A nanobody against a helical face of YvaF

The site on YvaF, an uncharacterized HTH-type transcriptional regulator from Bacillus subtilis, is a helical surface where glutamates lie among alanines, leucines and isoleucines. A binder has to cover the nonpolar parts while leaving the nearby carboxylates either water or a polar partner. No experimental measurements are used; all structures and binding effects are computational predictions.

Target sequence: MDKRILAETFRLIKQKGFSFTMNDLAAALGTSKRTLYAYYSSKDQLVEAVVEQFIAEMKQIERDIYENESLNVLEKVKQMLISLPQGMELLNMGLLNELKKYHYDAWLTLDAFIKEEWAIVLALLNECKQQKRIRNINPDLFVHMYIGSINQVYDPEYPLKHQFTTGEVLESIVDVLFNGITADEEADAT

Starting nanobody: QVQLVESGGGLVQPGGSLRLSCAASGFTISSSSMTWVRQAPGKGPEWIAVITSSGRTYRTDSTKGRFTISRDNAKNTLYLQMTSLKPEDTALYYCAKINSYSGGEEYRGPGTQVTVSS

Structure prediction before any mutation:
Amino acid sequence: MDKRILAETFRLIKQKGFSFTMNDLAAALGTSKRTLYAYYSSKDQLVEAVVEQFIAEMKQIERDIYENESLNVLEKVKQMLISLPQGMELLNMGLLNELKKYHYDAWLTLDAFIKEEWAIVLALLNECKQQKRIRNINPDLFVHMYIGSINQVYDPEYPLKHQFTTGEVLESIVDVLFNGITADEEADAT
Amino acid sequence: QVQLVESGGGLVQPGGSLRLSCAASGFTISSSSMTWVRQAPGKGPEWIAVITSSGRTYRTDSTKGRFTISRDNAKNTLYLQMTSLKPEDTALYYCAKINSYSGGEEYRGPGTQVTVSS
Repeated sequence: MDKRILAETFRLIKQKGFSFTMNDLAAALGTSKRTLYAYYSSKDQLVEAVVEQFIAEMKQIERDIYENESLNVLEKVKQMLISLPQGMELLNMGLLNELKKYHYDAWLTLDAFIKEEWAIVLALLNECKQQKRIRNINPDLFVHMYIGSINQVYDPEYPLKHQFTTGEVLESIVDVLFNGITADEEADAT
Repeated sequence: QVQLVESGGGLVQPGGSLRLSCAASGFTISSSSMTWVRQAPGKGPEWIAVITSSGRTYRTDSTKGRFTISRDNAKNTLYLQMTSLKPEDTALYYCAKINSYSGGEEYRGPGTQVTVSS
């Protein structure tokens, strides 16, 4: 029941942001508000639990990538960059601002996690440089370009013309940042 | 005032072990990601391992699992356990506090010399 409550809450956040009501959630689950409050004493506690579940899922994805011995370090960092914003509804700038404004303790938890993740990503990028798999690039500038690309794609004032899955968008961003757009005669043959 | 002070280096024979310590003051070591880095003469810095604020660890492949990062929050101290030491491990080893925005070194210690020679 508690996992079902969290899953439905996450779905409502995707639809309505953090303006969803406990009535909305009770209706979606076919239960009462009294039943929900037996699991979570407040909407704040529920939102904190959703953030903690999101963080746990991201940590699991990261561990699976890191422990995958069939991936080299370059492949690992690319996979992590594609995977980090898979729950991107919580990483959306508008939702992050709502979270910070209305559910500050949950935002502190998420913000700390995001900062921790950058340390790991940059450590892996440094390993790529040490192994000569990437050029001697400025990591801070690379991170700015990556974040800036995501922010621009999800800017509601400048929406993409047509539908792409989150995975397709992130794969394209990572491909362009790592490989560029210029064709190679030999690459075209494959 | 943030300070990081490394110790535990020295001369060791190939195959030996050392445990490096990094005593932190001016901040709580578990509040940040921490890293060990080494620099051999005439070479650029080489990261060795990172431990995140939540305690997750990642390490460079180049040491082939011989080095382990850890910390003791009660002592506010970071550690690097080094085993099966080789002459190519000879370097200045330092710890660093990671900047949360850029992921670069915010503060670093002066380092402790490790020399692996018969």

Numbering is sequential along each chain and follows no antibody scheme. At the start, binder CDR2 faces target Glu62, Glu116 and Glu117, framework Trp47 lies on target Ala123, and CDR3 rests against target Lys115. Every mutation is in the binder, and each mutant is compared with the baseline, the best design so far.

As a result of R56E, much of the predicted affinity is lost. Binder Arg56 in CDR2 forms salt bridges with target Glu62, Glu116 and Glu117, whereas the mutant has no reliable placement. Another carboxylate in this cluster is probably repelled. Arg56 stays.

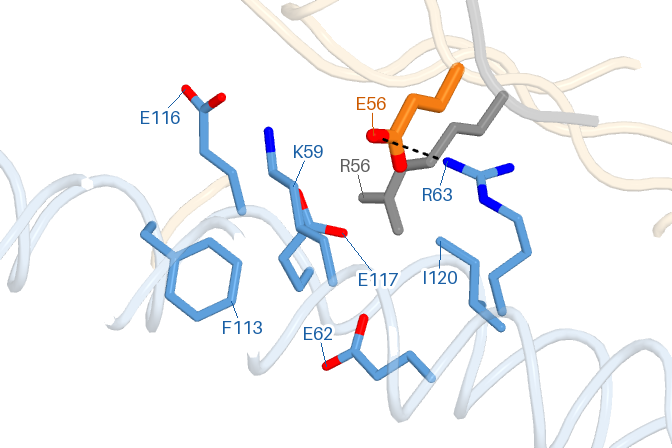
R56E near target Glu62, Glu116 and Glu117, with the old side chain gray, the new one orange and target residues blue. Each close-up shows one of several predicted models, with close polar atoms joined by dashes; the text counts only contacts that most of the models share.

It seems that S102W is slightly favorable to predicted binding. Binder Ser102 in CDR3 grazes target Leu122 and Asp140, while tryptophan brushes target Trp118, Val143, His144 and Ile147. Light contact with this largely nonpolar patch may account for the small gain. This mutant becomes the baseline.

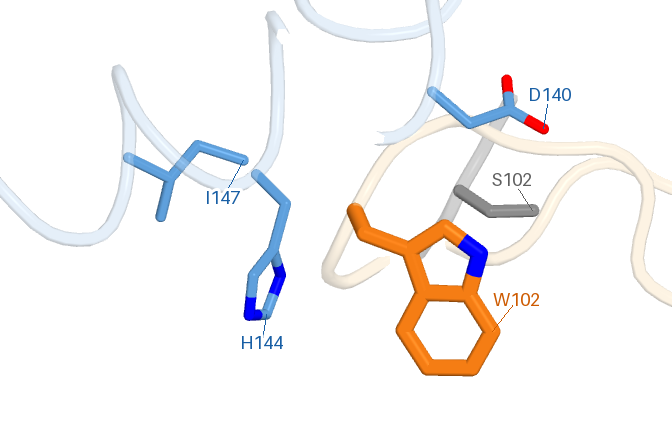
S102W with target Asp140, His144 and Ile147.

With S33K, affinity is expected to fall sharply. Binder Ser33 in CDR1 only skims target Glu116 and Ala119, and the lysine mutant cannot be placed with confidence. Lysine might seem a natural partner for that glutamate, and the contacts do not explain the loss. The mutation is dropped.

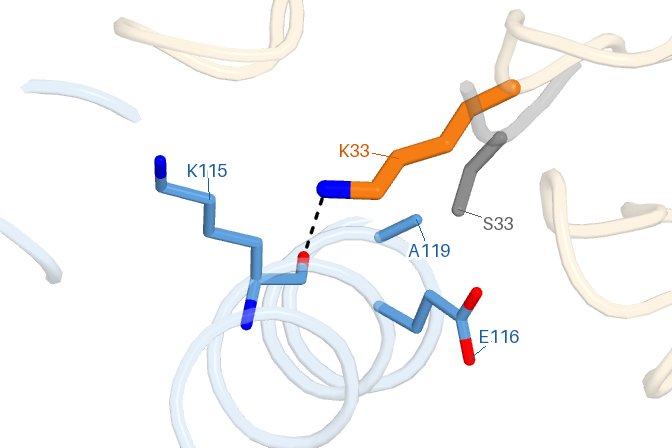
S33K with target Lys115, Glu116 and Ala119.

In the model, S100G+W102S renders the binder about as sticky as before. In CDR3, Gly100 touches target Lys115 lightly, as serine does, and also grazes target Trp118. Binder Ser102 trades the nonpolar patch for a hydrogen bond to target Asp140. Binder Tyr101 gains hydrogen bonds to target Asp111 and Lys115, while the binder Arg59 backbone loses its bond to target Tyr66. These changes may offset each other, and the baseline stands.

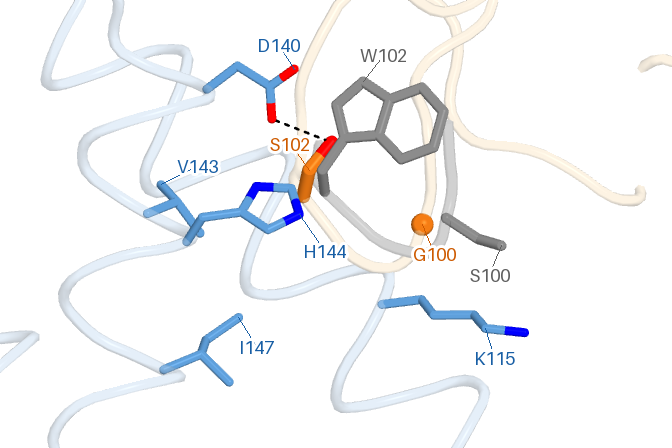
S100G+W102S with target Lys115, Asp140, Val143, His144 and Ile147.

R56N results in a large loss of computed affinity. Binder Arg56 bridges to the target's glutamate cluster and leans on its Lys59, but asparagine yields no dependable complex. A short, neutral amide presumably offers neither the charge pairing nor enough packing surface to replace it. Arg56 is kept.

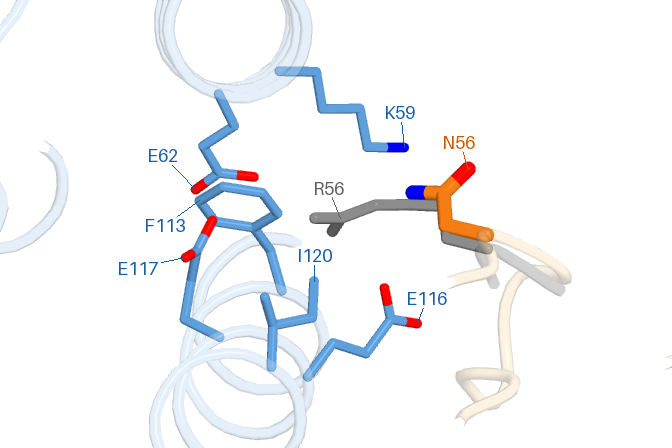
R56N with target Lys59, Glu62, Glu116 and Glu117.

Placed in the baseline, S33E appears favorable to modelled binding. Binder Glu33 packs against target Glu116 and Ala119, which serine hardly reaches, and the binder Gly104 backbone gains a hydrogen bond to target Asp140. These gains may outweigh the closeness of like charges and losses elsewhere, such as binder Ile98 leaving target Ala119. Length alone is an unlikely explanation, given the lysine result. S33E is carried forward.

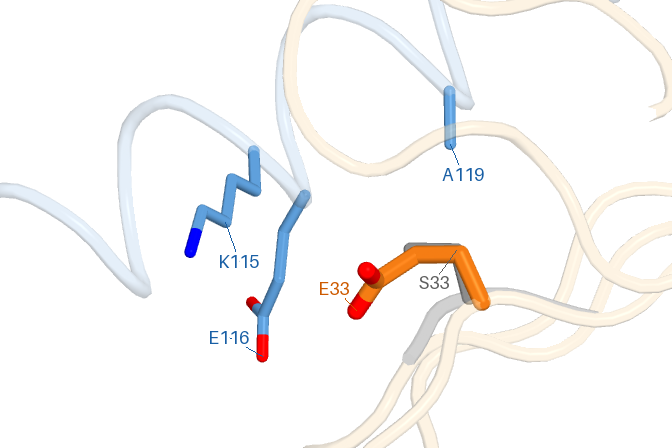
S33E with target Lys115, Glu116 and Ala119.

In the event of S53Y+S54H, affinity is predicted to decrease greatly. Both CDR2 serines hydrogen bond to target Glu116, Ser54 through its backbone as well, and the mutant finds no convincing binding mode. The rings probably crowd a turn that suits small hydroxyls, though neither mutation can be blamed alone. Both serines stay.

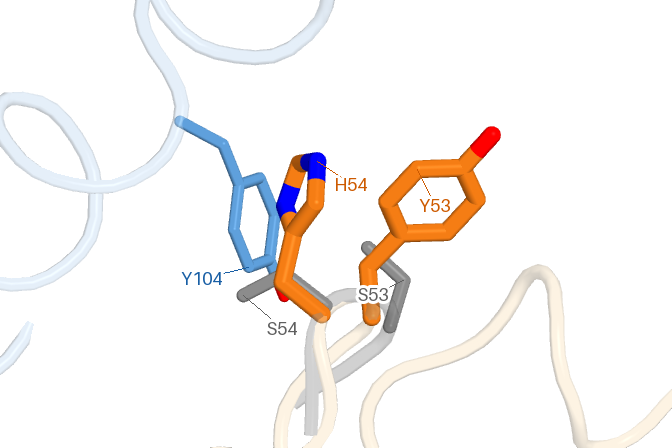
S53Y+S54H with target Tyr104, the old binder laid onto the new pose.

E33S+S100G makes the modelled binder less sticky. Packing fades to glancing contact, both from binder position 33 to target Glu116 and Ala119 and from binder position 100 to target Lys115. Binder Gly104 also loses its bond to target Asp140. This agrees with the earlier benefit of Glu33, although the glycine may contribute. The baseline is unchanged.

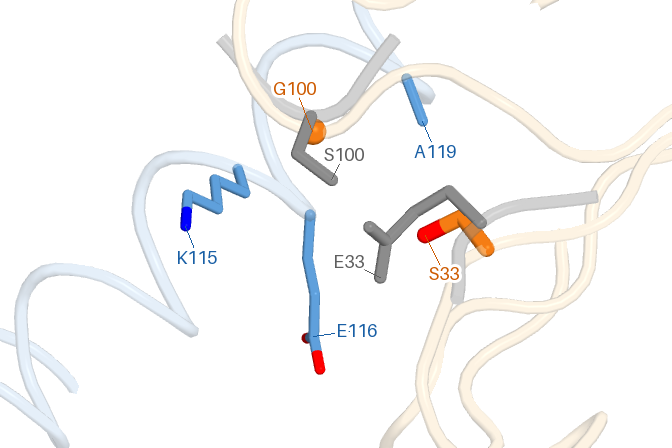
E33S+S100G with target Lys115, Glu116 and Ala119.

As a result of Y58L, predicted affinity drops steeply. Binder Tyr58 in CDR2 lies against target Tyr66, Ala123 and Leu124 and hydrogen bonds to target Glu127. Leucine keeps those packing partners and adds target Ile120, but cannot make the hydrogen bond. The hydroxyl, perhaps together with the flat ring, seems to matter more than added nonpolar contact. Tyr58 is retained.

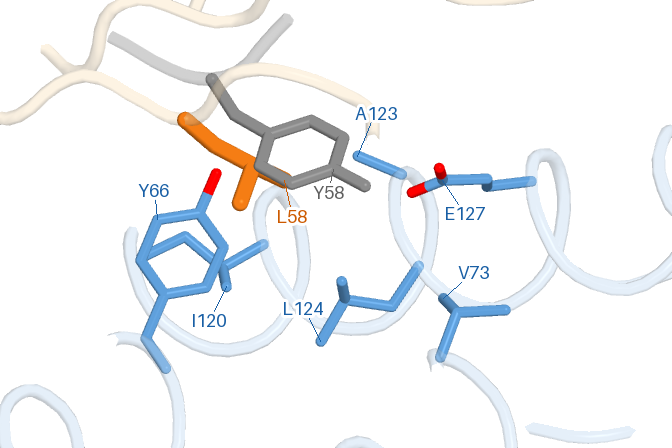
Y58L with target Tyr66, Ile120, Ala123, Leu124 and Glu127.

It seems that E33G+T52N is strongly unfavorable to predicted binding. Binder Glu33 rests on target Glu116 and Ala119, and CDR2 Thr52 on target Glu116 and Ile120. The mutant's position is too uncertain to read contacts from. Packing around target Glu116 may be disrupted, but the two effects cannot be separated. Neither mutation is kept.

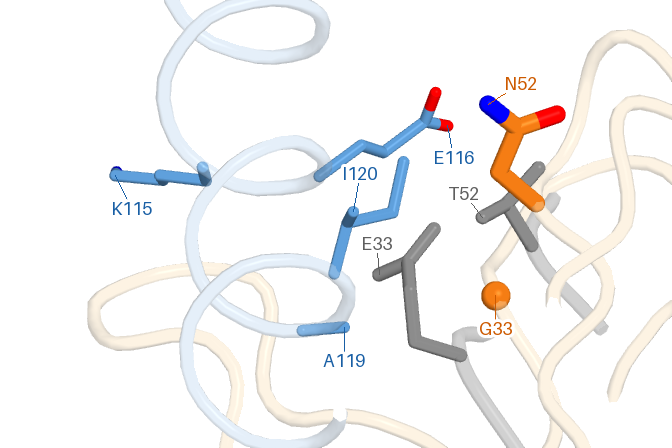
E33G+T52N with target Lys115, Glu116, Ala119 and Ile120.

With S100G+W102Y, affinity is expected to increase. Binder Trp102 packs only against target His144 in this baseline, whereas tyrosine settles against target Val143, His144 and Ile147. Binder Gly100 loosens the contact with target Lys115. The smaller ring may fit this patch better than tryptophan, though this pair alone cannot assign the credit. Both mutations enter the baseline.

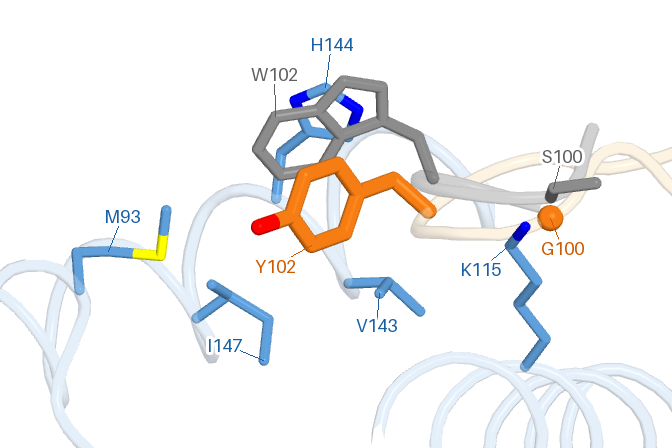
S100G+W102Y with target Lys115, Val143, His144 and Ile147.

In the model, the reversion G100S leaves the binder roughly as sticky as the baseline. Serine packs against target Lys115 and hydrogen bonds to its backbone, where glycine makes only light contact, but binder Tyr101 loses its bond to target Asp111. Since either residue serves at position 100, the preceding gain probably comes from W102Y. The baseline keeps Gly100.

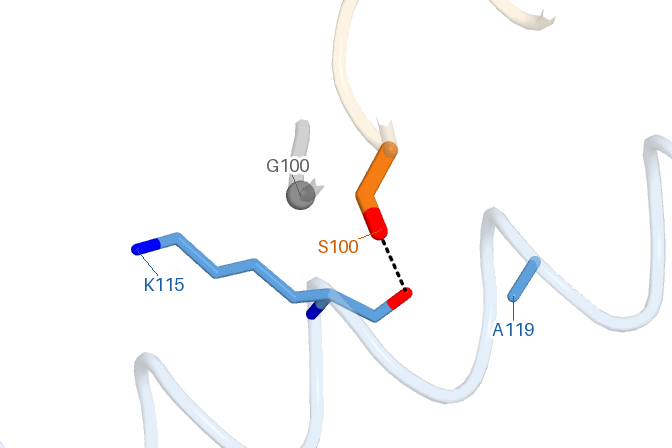
G100S with target Lys115 and Ala119.

As a result of R56F, predicted affinity is essentially neither gained nor lost. In this baseline, binder Arg56 forms a salt bridge only with target Glu62. Phenylalanine instead lies against target Arg63, Tyr66 and Ile120, and the pose shifts, moving binder Glu33 from target Glu116 toward Glu117 and Trp118. Aromatic packing may compensate for the salt bridge in a way that glutamate and asparagine, tried in earlier baselines, cannot. Arg56 remains.

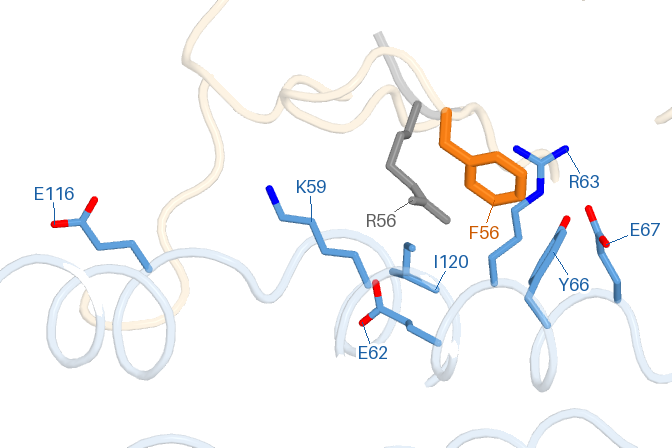
R56F with target Glu62, Arg63, Tyr66 and Ile120.

Y101N+Y102N appears largely inconsequential for computed binding. Binder Tyr101 hydrogen bonds to target Asp111 and packs against it, Ile114 and Lys115, while asparagine merely grazes that lysine. Binder Asn102 leaves target Val143, His144 and Ile147 for Asp140. The contacts do not explain why so much lost packing costs so little, and they caution against treating either ring as essential. The tyrosines stay.

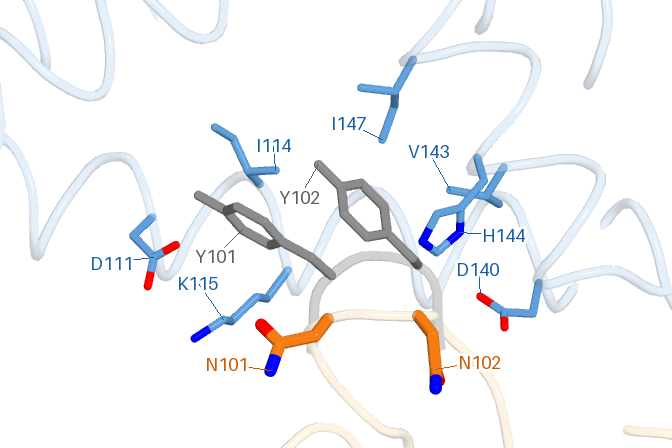
Y101N+Y102N with target Asp111, Ile114, Lys115, Asp140, Val143, His144 and Ile147.

The best design overall carries S33E+S100G+S102Y relative to the start. It is predicted to bind far better than the starting nanobody, with moderate confidence in the modelled interface.

Final sequence: QVQLVESGGGLVQPGGSLRLSCAASGFTISSSEMTWVRQAPGKGPEWIAVITSSGRTYRTDSTKGRFTISRDNAKNTLYLQMTSLKPEDTALYYCAKINGYYGGEEYRGPGTQVTVSS

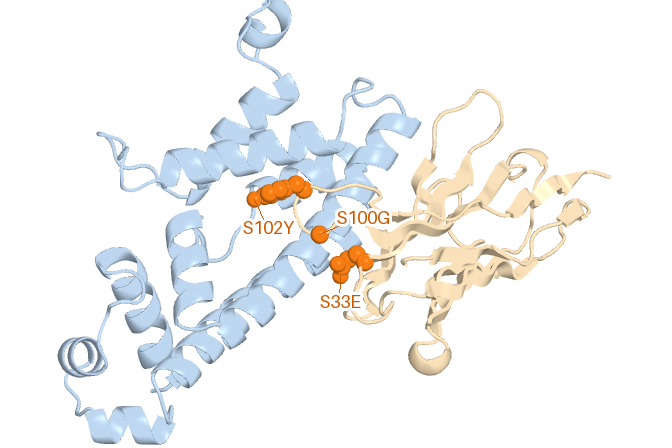
The whole final complex, with the target pale blue, the binder pale orange and side chains that differ from the start as orange spheres.

For this target, the predictions favor an interface carried by CDR2 and neighboring position 33. Binder Ser53 and Ser54 offer small hydroxyls to target Glu116, Thr52 packs beside them, and binder Tyr58 combines ring packing with a hydrogen bond to target Glu127. The evidence for positions 52 to 54 comes only from paired mutations. Binder position 56 suits arginine, paired with target Glu62, or phenylalanine in a shifted pose. Position 33 favors glutamate despite its acidic neighbor on the target. Framework Trp47 covers target Leu122, Ala123 and Asn126 but is untested.

CDR3 is more forgiving: tyrosine is favored over tryptophan at 102, glycine or serine serves at 100, and asparagines at 101 and 102 together are tolerated. The predictions argue against glutamate or asparagine at binder position 56, lysine at 33, leucine at 58, bulky rings at 53 and 54 together, and glycine at 33 combined with asparagine at 52.